# Minibinder variants against a DNA methylase

Target, a DNA methylase (possibly a single domain of it): MSSGKGMGGHQSHASRTTTWLTPPAILRALGDFDLDPCGYPGWPTATRMICLPDDGLAADWAGRVWLNPPYGLAQWAWLAKLAAHGHGTALIFARTETRGFVNEVWGKADALFFLHGRIHFHRPGGERAQANAGAPSVLVAYGPQDVAVLAECSLAGTFIQLNRARRAAA

Starting binder, 73 residues: KKKKKTTVFSVDIDDEEVEKWAKKIRKVFKKNRKKFIDDEDEGEDDDEEYEKYYAQLMKDIEKVVEEFEKEIQ

The two are predicted to dock like this:
Amino acid sequence: MSSGKGMGGHQSHASRTTTWLTPPAILRALGDFDLDPCGYPGWPTATRMICLPDDGLAADWAGRVWLNPPYGLAQWAWLAKLAAHGHGTALIFARTETRGFVNEVWGKADALFFLHGRIHFHRPGGERAQANAGAPSVLVAYGPQDVAVLAECSLAGTFIQLNRARRAAA
Amino acid sequence: KKKKKTTVFSVDIDDEEVEKWAKKIRKVFKKNRKKFIDDEDEGEDDDEEYEKYYAQLMKDIEKVVEEFEKEIQ
Repeated sequence: MSSGKGMGGHQSHASRTTTWLTPPAILRALGDFDLDPCGYPGWPTATRMICLPDDGLAADWAGRVWLNPPYGLAQWAWLAKLAAHGHGTALIFARTETRGFVNEVWGKADALFFLHGRIHFHRPGGERAQANAGAPSVLVAYGPQDVAVLAECSLAGTFIQLNRARRAAA
Repeated sequence: KKKKKTTVFSVDIDDEEVEKWAKKIRKVFKKNRKKFIDDEDEGEDDDEEYEKYYAQLMKDIEKVVEEFEKEIQ
């Protein structure tokens, strides 16, 4: 039986099958980040990196946050913290109908950017995945600086600004 | 001169209406939900399928934006 079917390959543990490293081209389009609380050693995404076994969800967050959270239900706790932090951008799959996405993105985010192209994430070994993700990816911005970056970036896709006009202080 | 394919929406959101939105949003997307792949796929053979999925996702987004706009009116 082939171990290379893409259903979580035998060389990988749960962390390898659920860890999708941020494509550098996306980060270059979005500028510098101060903190990646869900980072991977040797894959720089921000000035400060919190990587396992340290728990970035439990840590204090400061500055502009880049978030590529673990895939699955756990991601919503990370998105909730990013929303409360209010200054950063997340990269997640566009599973737009799930309860978590509605609550943490439609309900809290300041902008979305649905990336048109298929994303070639990198595996922990640095190798590009043989195939891209089967679902579209979305960048989610919290805070006005991150909204402006998405609005002006060179990436191809669909930008949606969510003006929270009910908050006049916005 | 680089060609940029960026579609832009700007939507006003009433935070007190978000729970009503949640139900409508889920109905729009759930009706046309496509299978999600949580592992890598053989992408080259699936480019046409991906483009169809992306196009449908964008149509669903447009409907959600229209629903936001109707609630503001």

The binder's strand pairs with the target's strand from Gly157 to Asn163. Its first helix lies against target Thr96, Glu97 and Trp106, and its second covers target Phe114 to Arg118 and Pro136.

All structures and binding effects here are computed, not measured. Each variant is compared with the parent sequence, the best design up to that point.

## 1. A55T

Binder Ala55, in the second helix, makes no lasting target contact. The variant is predicted to bind better and becomes the parent.

Thr55 makes none either, but the pose shifts: the first helix gains packing on target Ala94, Thr96 and Trp106 and loses some on Glu97. Any benefit seems indirect.

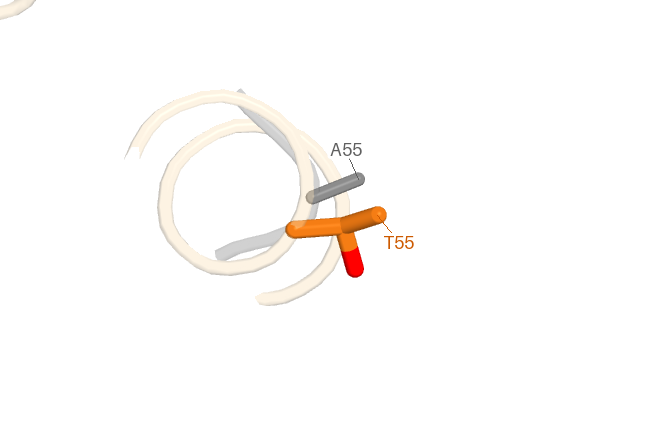
A55T, with the old binder overlaid on the new pose: old side chain gray, new orange, and no target residue (blue elsewhere) near enough to draw. In every panel, a dashed line is a polar contact in that particular model; the discussion ignores those that don't recur across predictions.

## 2. V8R, I37Y, D39Y, Y54V

Strand residue Val8 packs on target Phe159, while loop residues Ile37 and Asp39 lack stable contacts. Tyr54, in the second helix, packs on target Leu115, His116 and Pro136 and hydrogen-bonds to Phe114 and Thr158. Predicted binding improves, and all four swaps carry forward.

Arg8 keeps the packing and adds a hydrogen bond to the target's Ala151 backbone. Tyr37 rests on target Gly134, Tyr39 grazes Arg118, and Val54 retains only His116 and Pro136. This variant cannot apportion the credit.

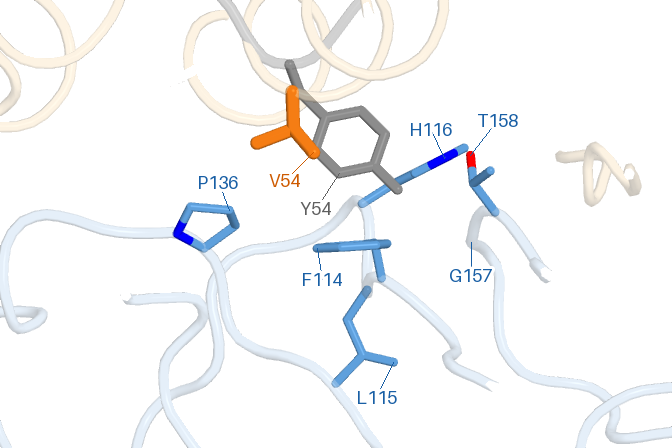
Y54V beside target Phe114, Leu115, His116, Pro136 and Thr158.

## 3. V11L

Binder Val11 pairs through its backbone with target Gln161 and Asn163. Following V11L, the target is predicted to be bound far more weakly, so the swap is dropped.

Leu11 keeps the pairing and adds packing on target Leu162, while binder Ile25 loses target Thr96. The longer side chain may displace the first helix in this parent, though the contacts hardly explain so large a loss.

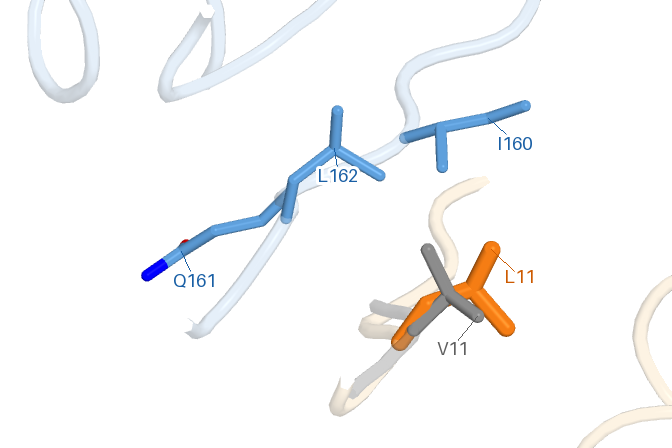
V11L beside target Ile160, Gln161 and Leu162.

## 4. M58Q

Met58, in the second helix, packs on target Phe114 and Thr158. Adding M58Q is expected to make binding weaker, and the parent stands.

Gln58 hydrogen-bonds to target His116 and Thr158 but leaves Phe114. The polar amide probably cannot replace methionine's hydrophobic cover of that ring.

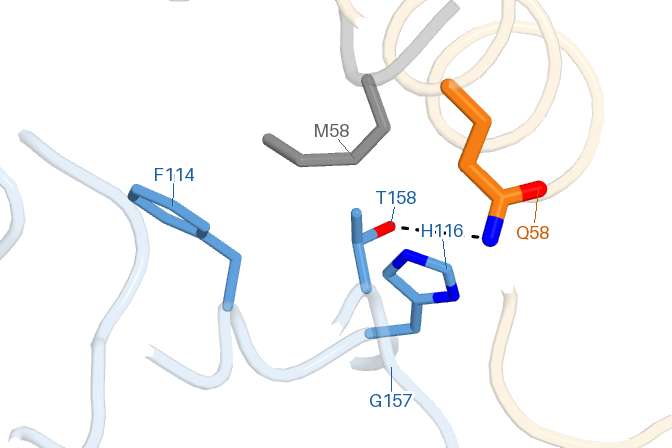
M58Q beside target Phe114, His116 and Thr158.

## 5. V18L, R26Q, M58Q

In the first helix, Val18 packs on target Trp106 and Gly107, and Arg26 on Glu97. Met58 covers target Phe114 and Thr158. Against the parent, the computed result is far worse, and nothing is kept.

Leu18 and Gln26 retain those partners, but Gln58 has no stable contact. M58Q, unfavorable alone, likely explains part of the loss.

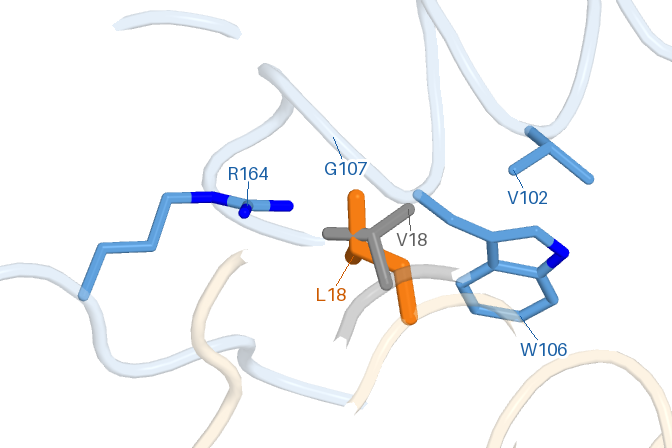
V18L beside target Val102, Trp106, Gly107 and Arg164.

## 6. F9D, D12E, F29Y, D41Y

On the strand, Phe9 packs on target Thr158 and Ile160 and pairs with Phe159 and Gln161, while Asp12 hydrogen-bonds to Asn163. First-helix Phe29 packs on target Ala94, Thr96, Phe114 and Pro136, and loop residue Asp41 has no regular partner. Predicted affinity falls sharply, and the swaps are discarded.

No reliable pose emerges. Placing a charge at 9 or a hydroxyl at 29 against largely nonpolar surface could be costly, but neither is tested alone.

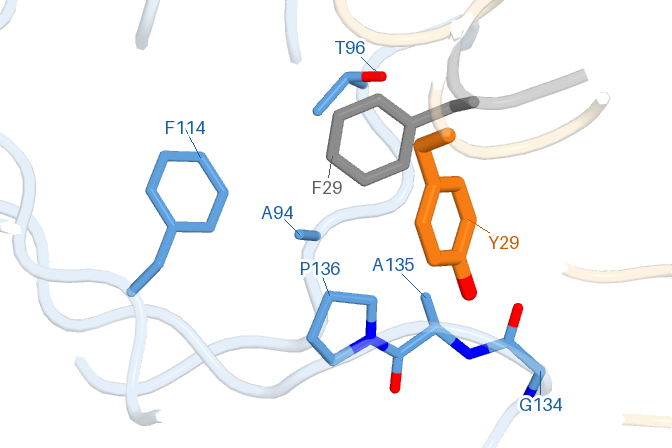
F29Y, overlaid on the parent's pose, beside target Ala94, Thr96, Phe114 and Pro136.

## 7. R26Q

Binder Arg26 packs on target Glu97. The variant is predicted to bind about equally, so the parent stays.

Gln26 packs there too, suggesting that the positive charge matters little. The extra loss in variant 5 may therefore come from V18L or the combination.

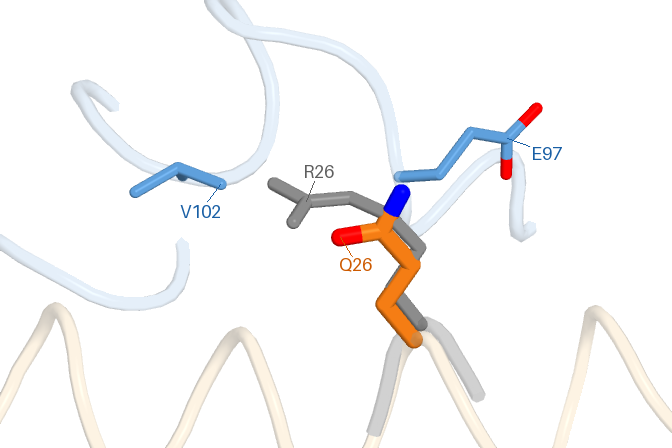
R26Q beside target Glu97 and Val102.

## 8. V54Y

Binder Val54 packs on target His116 and Pro136. With tyrosine restored, predicted binding suffers, and valine stays.

Tyr54 regains target Leu115 and the hydrogen bond to Phe114's backbone. However, binder Phe29 loses target Ala94 and Pro136, and binder Tyr37 loses Gly134. The bulky ring may keep other residues from settling.

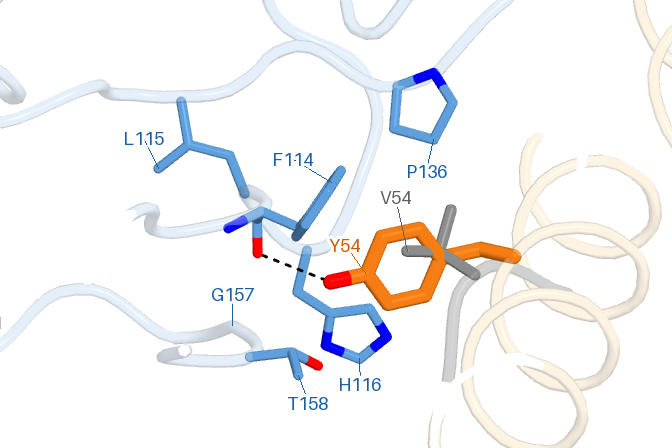
V54Y beside target Phe114, Leu115, His116 and Pro136.

## 9. W21L

Trp21, in the first helix, packs on target Trp106. Following W21L, the target is expected to be bound better, and this becomes the parent.

Leu21 only brushes target Leu162, but binder Thr6 and Arg8 gain hydrogen bonds to the backbones of target Gly157 and Cys153. Although the first helix loses some contacts, reduced bulk may let the strand seat better.

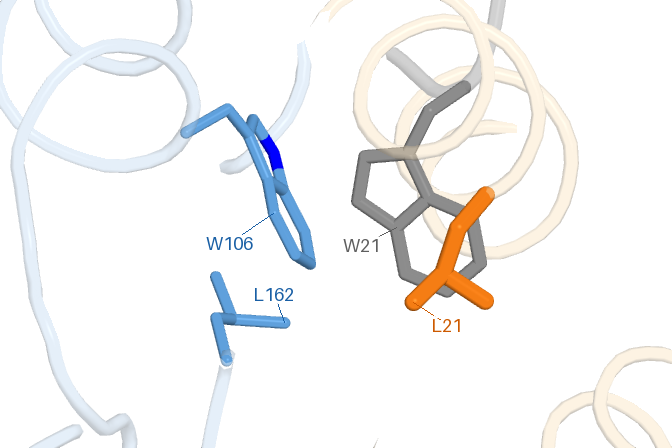
W21L beside target Trp106 and Leu162.

## 10. K3F, V11L, V54S

Lys3, in the N-terminal loop, has no persistent contact. Val11 pairs with target Gln161 and Asn163, and Val54 packs on target His116. Together the swaps are predicted to make binding tighter, and all carry forward.

Phe3 packs on target His116 and Ala156, Leu11 adds packing on Ile160, and Ser54 hydrogen-bonds to Gly117's backbone. V11L fared badly in variant 3, so either its companions outweigh it or the smaller Leu21 now leaves it room.

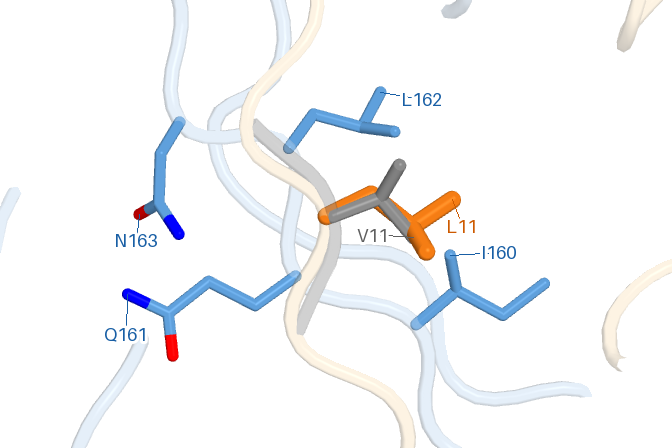
V11L beside target Ile160, Gln161, Leu162 and Asn163.

## 11. S54D

Binder Ser54 hydrogen-bonds to the backbone of target Gly117. The variant is computed to be worse than the parent and is set aside.

Asp54 trades that bond for packing on Gly117 and a salt bridge with target Arg118, while binder Asp45 loses its own bridge to Arg118. The new charge may simply compete for an arginine already engaged.

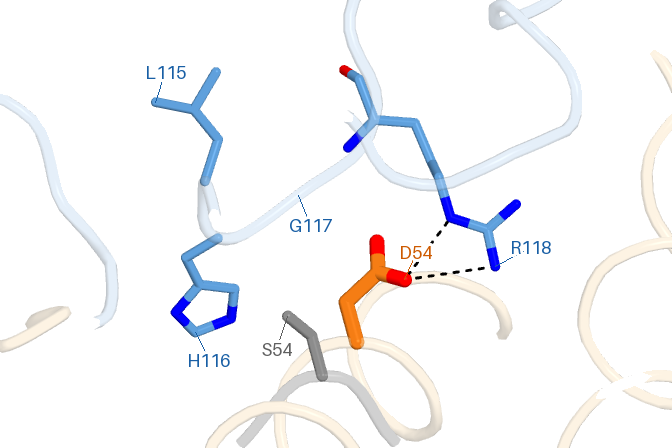
S54D beside target His116, Gly117 and Arg118.

## 12. K5T, L21Q, E40D

Loop residue Lys5 skims target Gly157, Leu21 now packs on target Trp106, and loop residue Glu40 on target Tyr71. Predicted affinity falls steeply, leaving the parent unchanged.

Thr5 and Gln21 keep those partners, but the shorter Asp40 loses Tyr71. That loss, or a polar amide against the tryptophan, could be responsible; the effects are not separated.

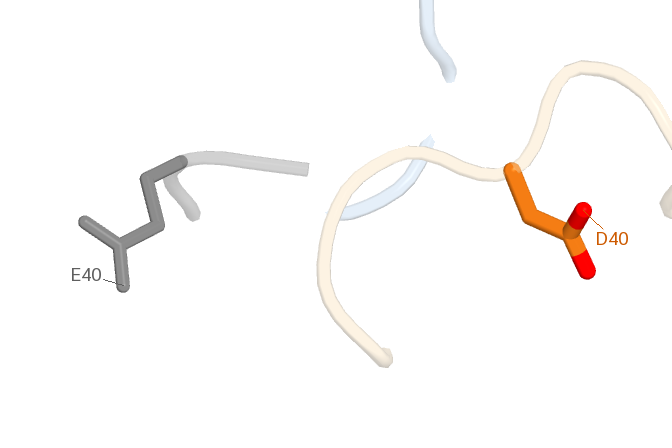
E40D, with the old binder overlaid on the new pose and no target residue near enough to draw.

## 13. D15Y

Asp15, in the first helix, has only marginal contact with target Arg164. The variant is predicted to bind about as well as the parent, which is retained.

Tyr15 packs on Arg164, while binder Leu21 loses target Trp106. The changes may cancel, or position 15 may matter little.

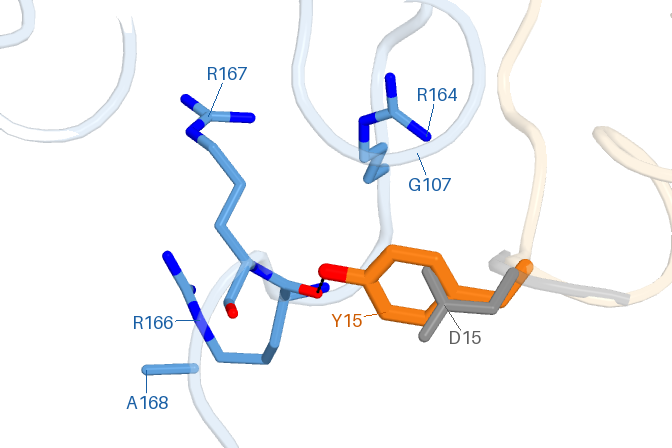
D15Y beside target Gly107, Arg164 and Arg166.

## 14. E51D

Glu51, in the second helix, packs on target His116. Predicted binding is essentially unaffected, and the swap is not adopted.

Asp51 keeps the packing and hydrogen-bonds to His116 through its backbone, so side-chain length seems unimportant here.

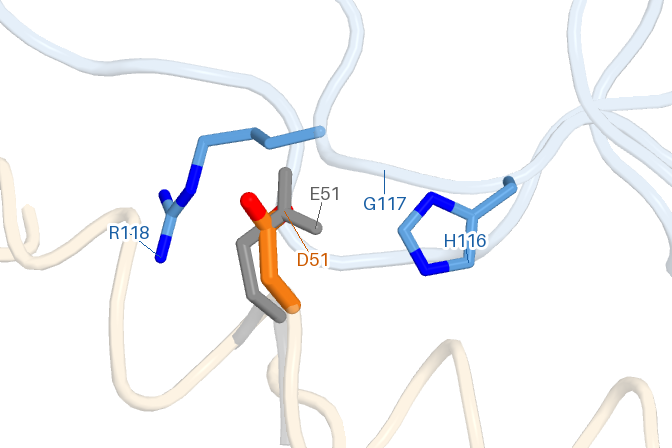
E51D beside target His116, Gly117 and Arg118.

## 15. F3L, E44K, E51M

Phe3 packs on target His116 and Ala156, loop residue Glu44 lacks a steady partner, and Glu51 packs on His116. The target is expected to be bound about as well as before, so the parent stays.

Leu3 loses its contacts, Lys44's backbone hydrogen-bonds to target Arg118, and Met51 packs on target His116 and Gly117. Gains may offset losses, or these positions may all be tolerant.

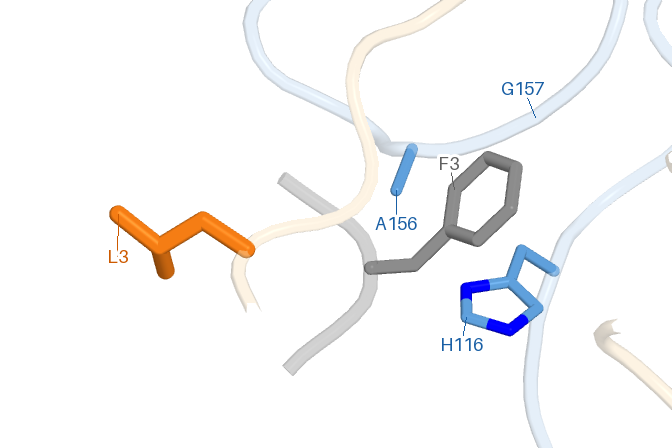
F3L beside target His116, Ala156 and Gly157.

Variant 10 is the best design overall, predicted to bind far better than the start, with a confidently modelled interface. It carries K3F, V8R, V11L, W21L, I37Y, D39Y, Y54S and A55T.

Final binder: KKFKKTTRFSLDIDDEEVEKLAKKIRKVFKKNRKKFYDYEDEGEDDDEEYEKYSTQLMKDIEKVVEEFEKEIQ

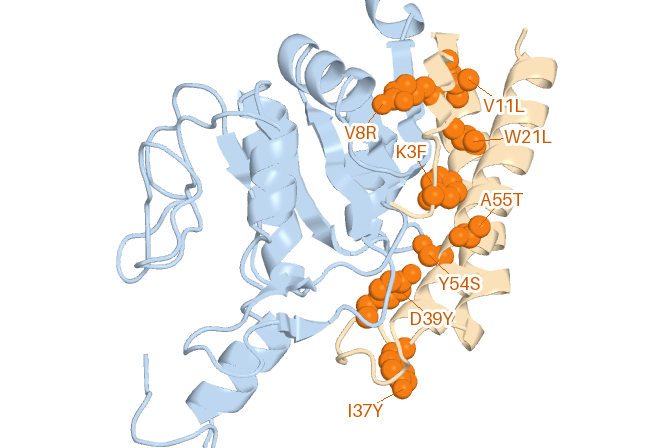
The final complex, with the target pale blue, the binder pale orange and side chains that differ from the start as orange spheres.

The predictions favor a binder whose residues 7 to 13 pair with the target's Gly157 to Asn163 strand, with hydrophobic side chains alongside: Phe9 on target Ile160, Ile25 on Trp106, and Phe29 and Met58 on Phe114. Of these, only position 58 is tested alone, and methionine beats glutamine.

They also favor moderate bulk: leucine over tryptophan at binder position 21, and a small, uncharged residue at 54. Binder Asp45 and Asp47 already engage target Arg118, while positions 15, 26 and 51 tolerate the swaps tried. The changes to avoid are tyrosine or aspartate at 54, leucine at 11 alone alongside Trp21 and, less certainly, added polarity at 9, 21 or 29.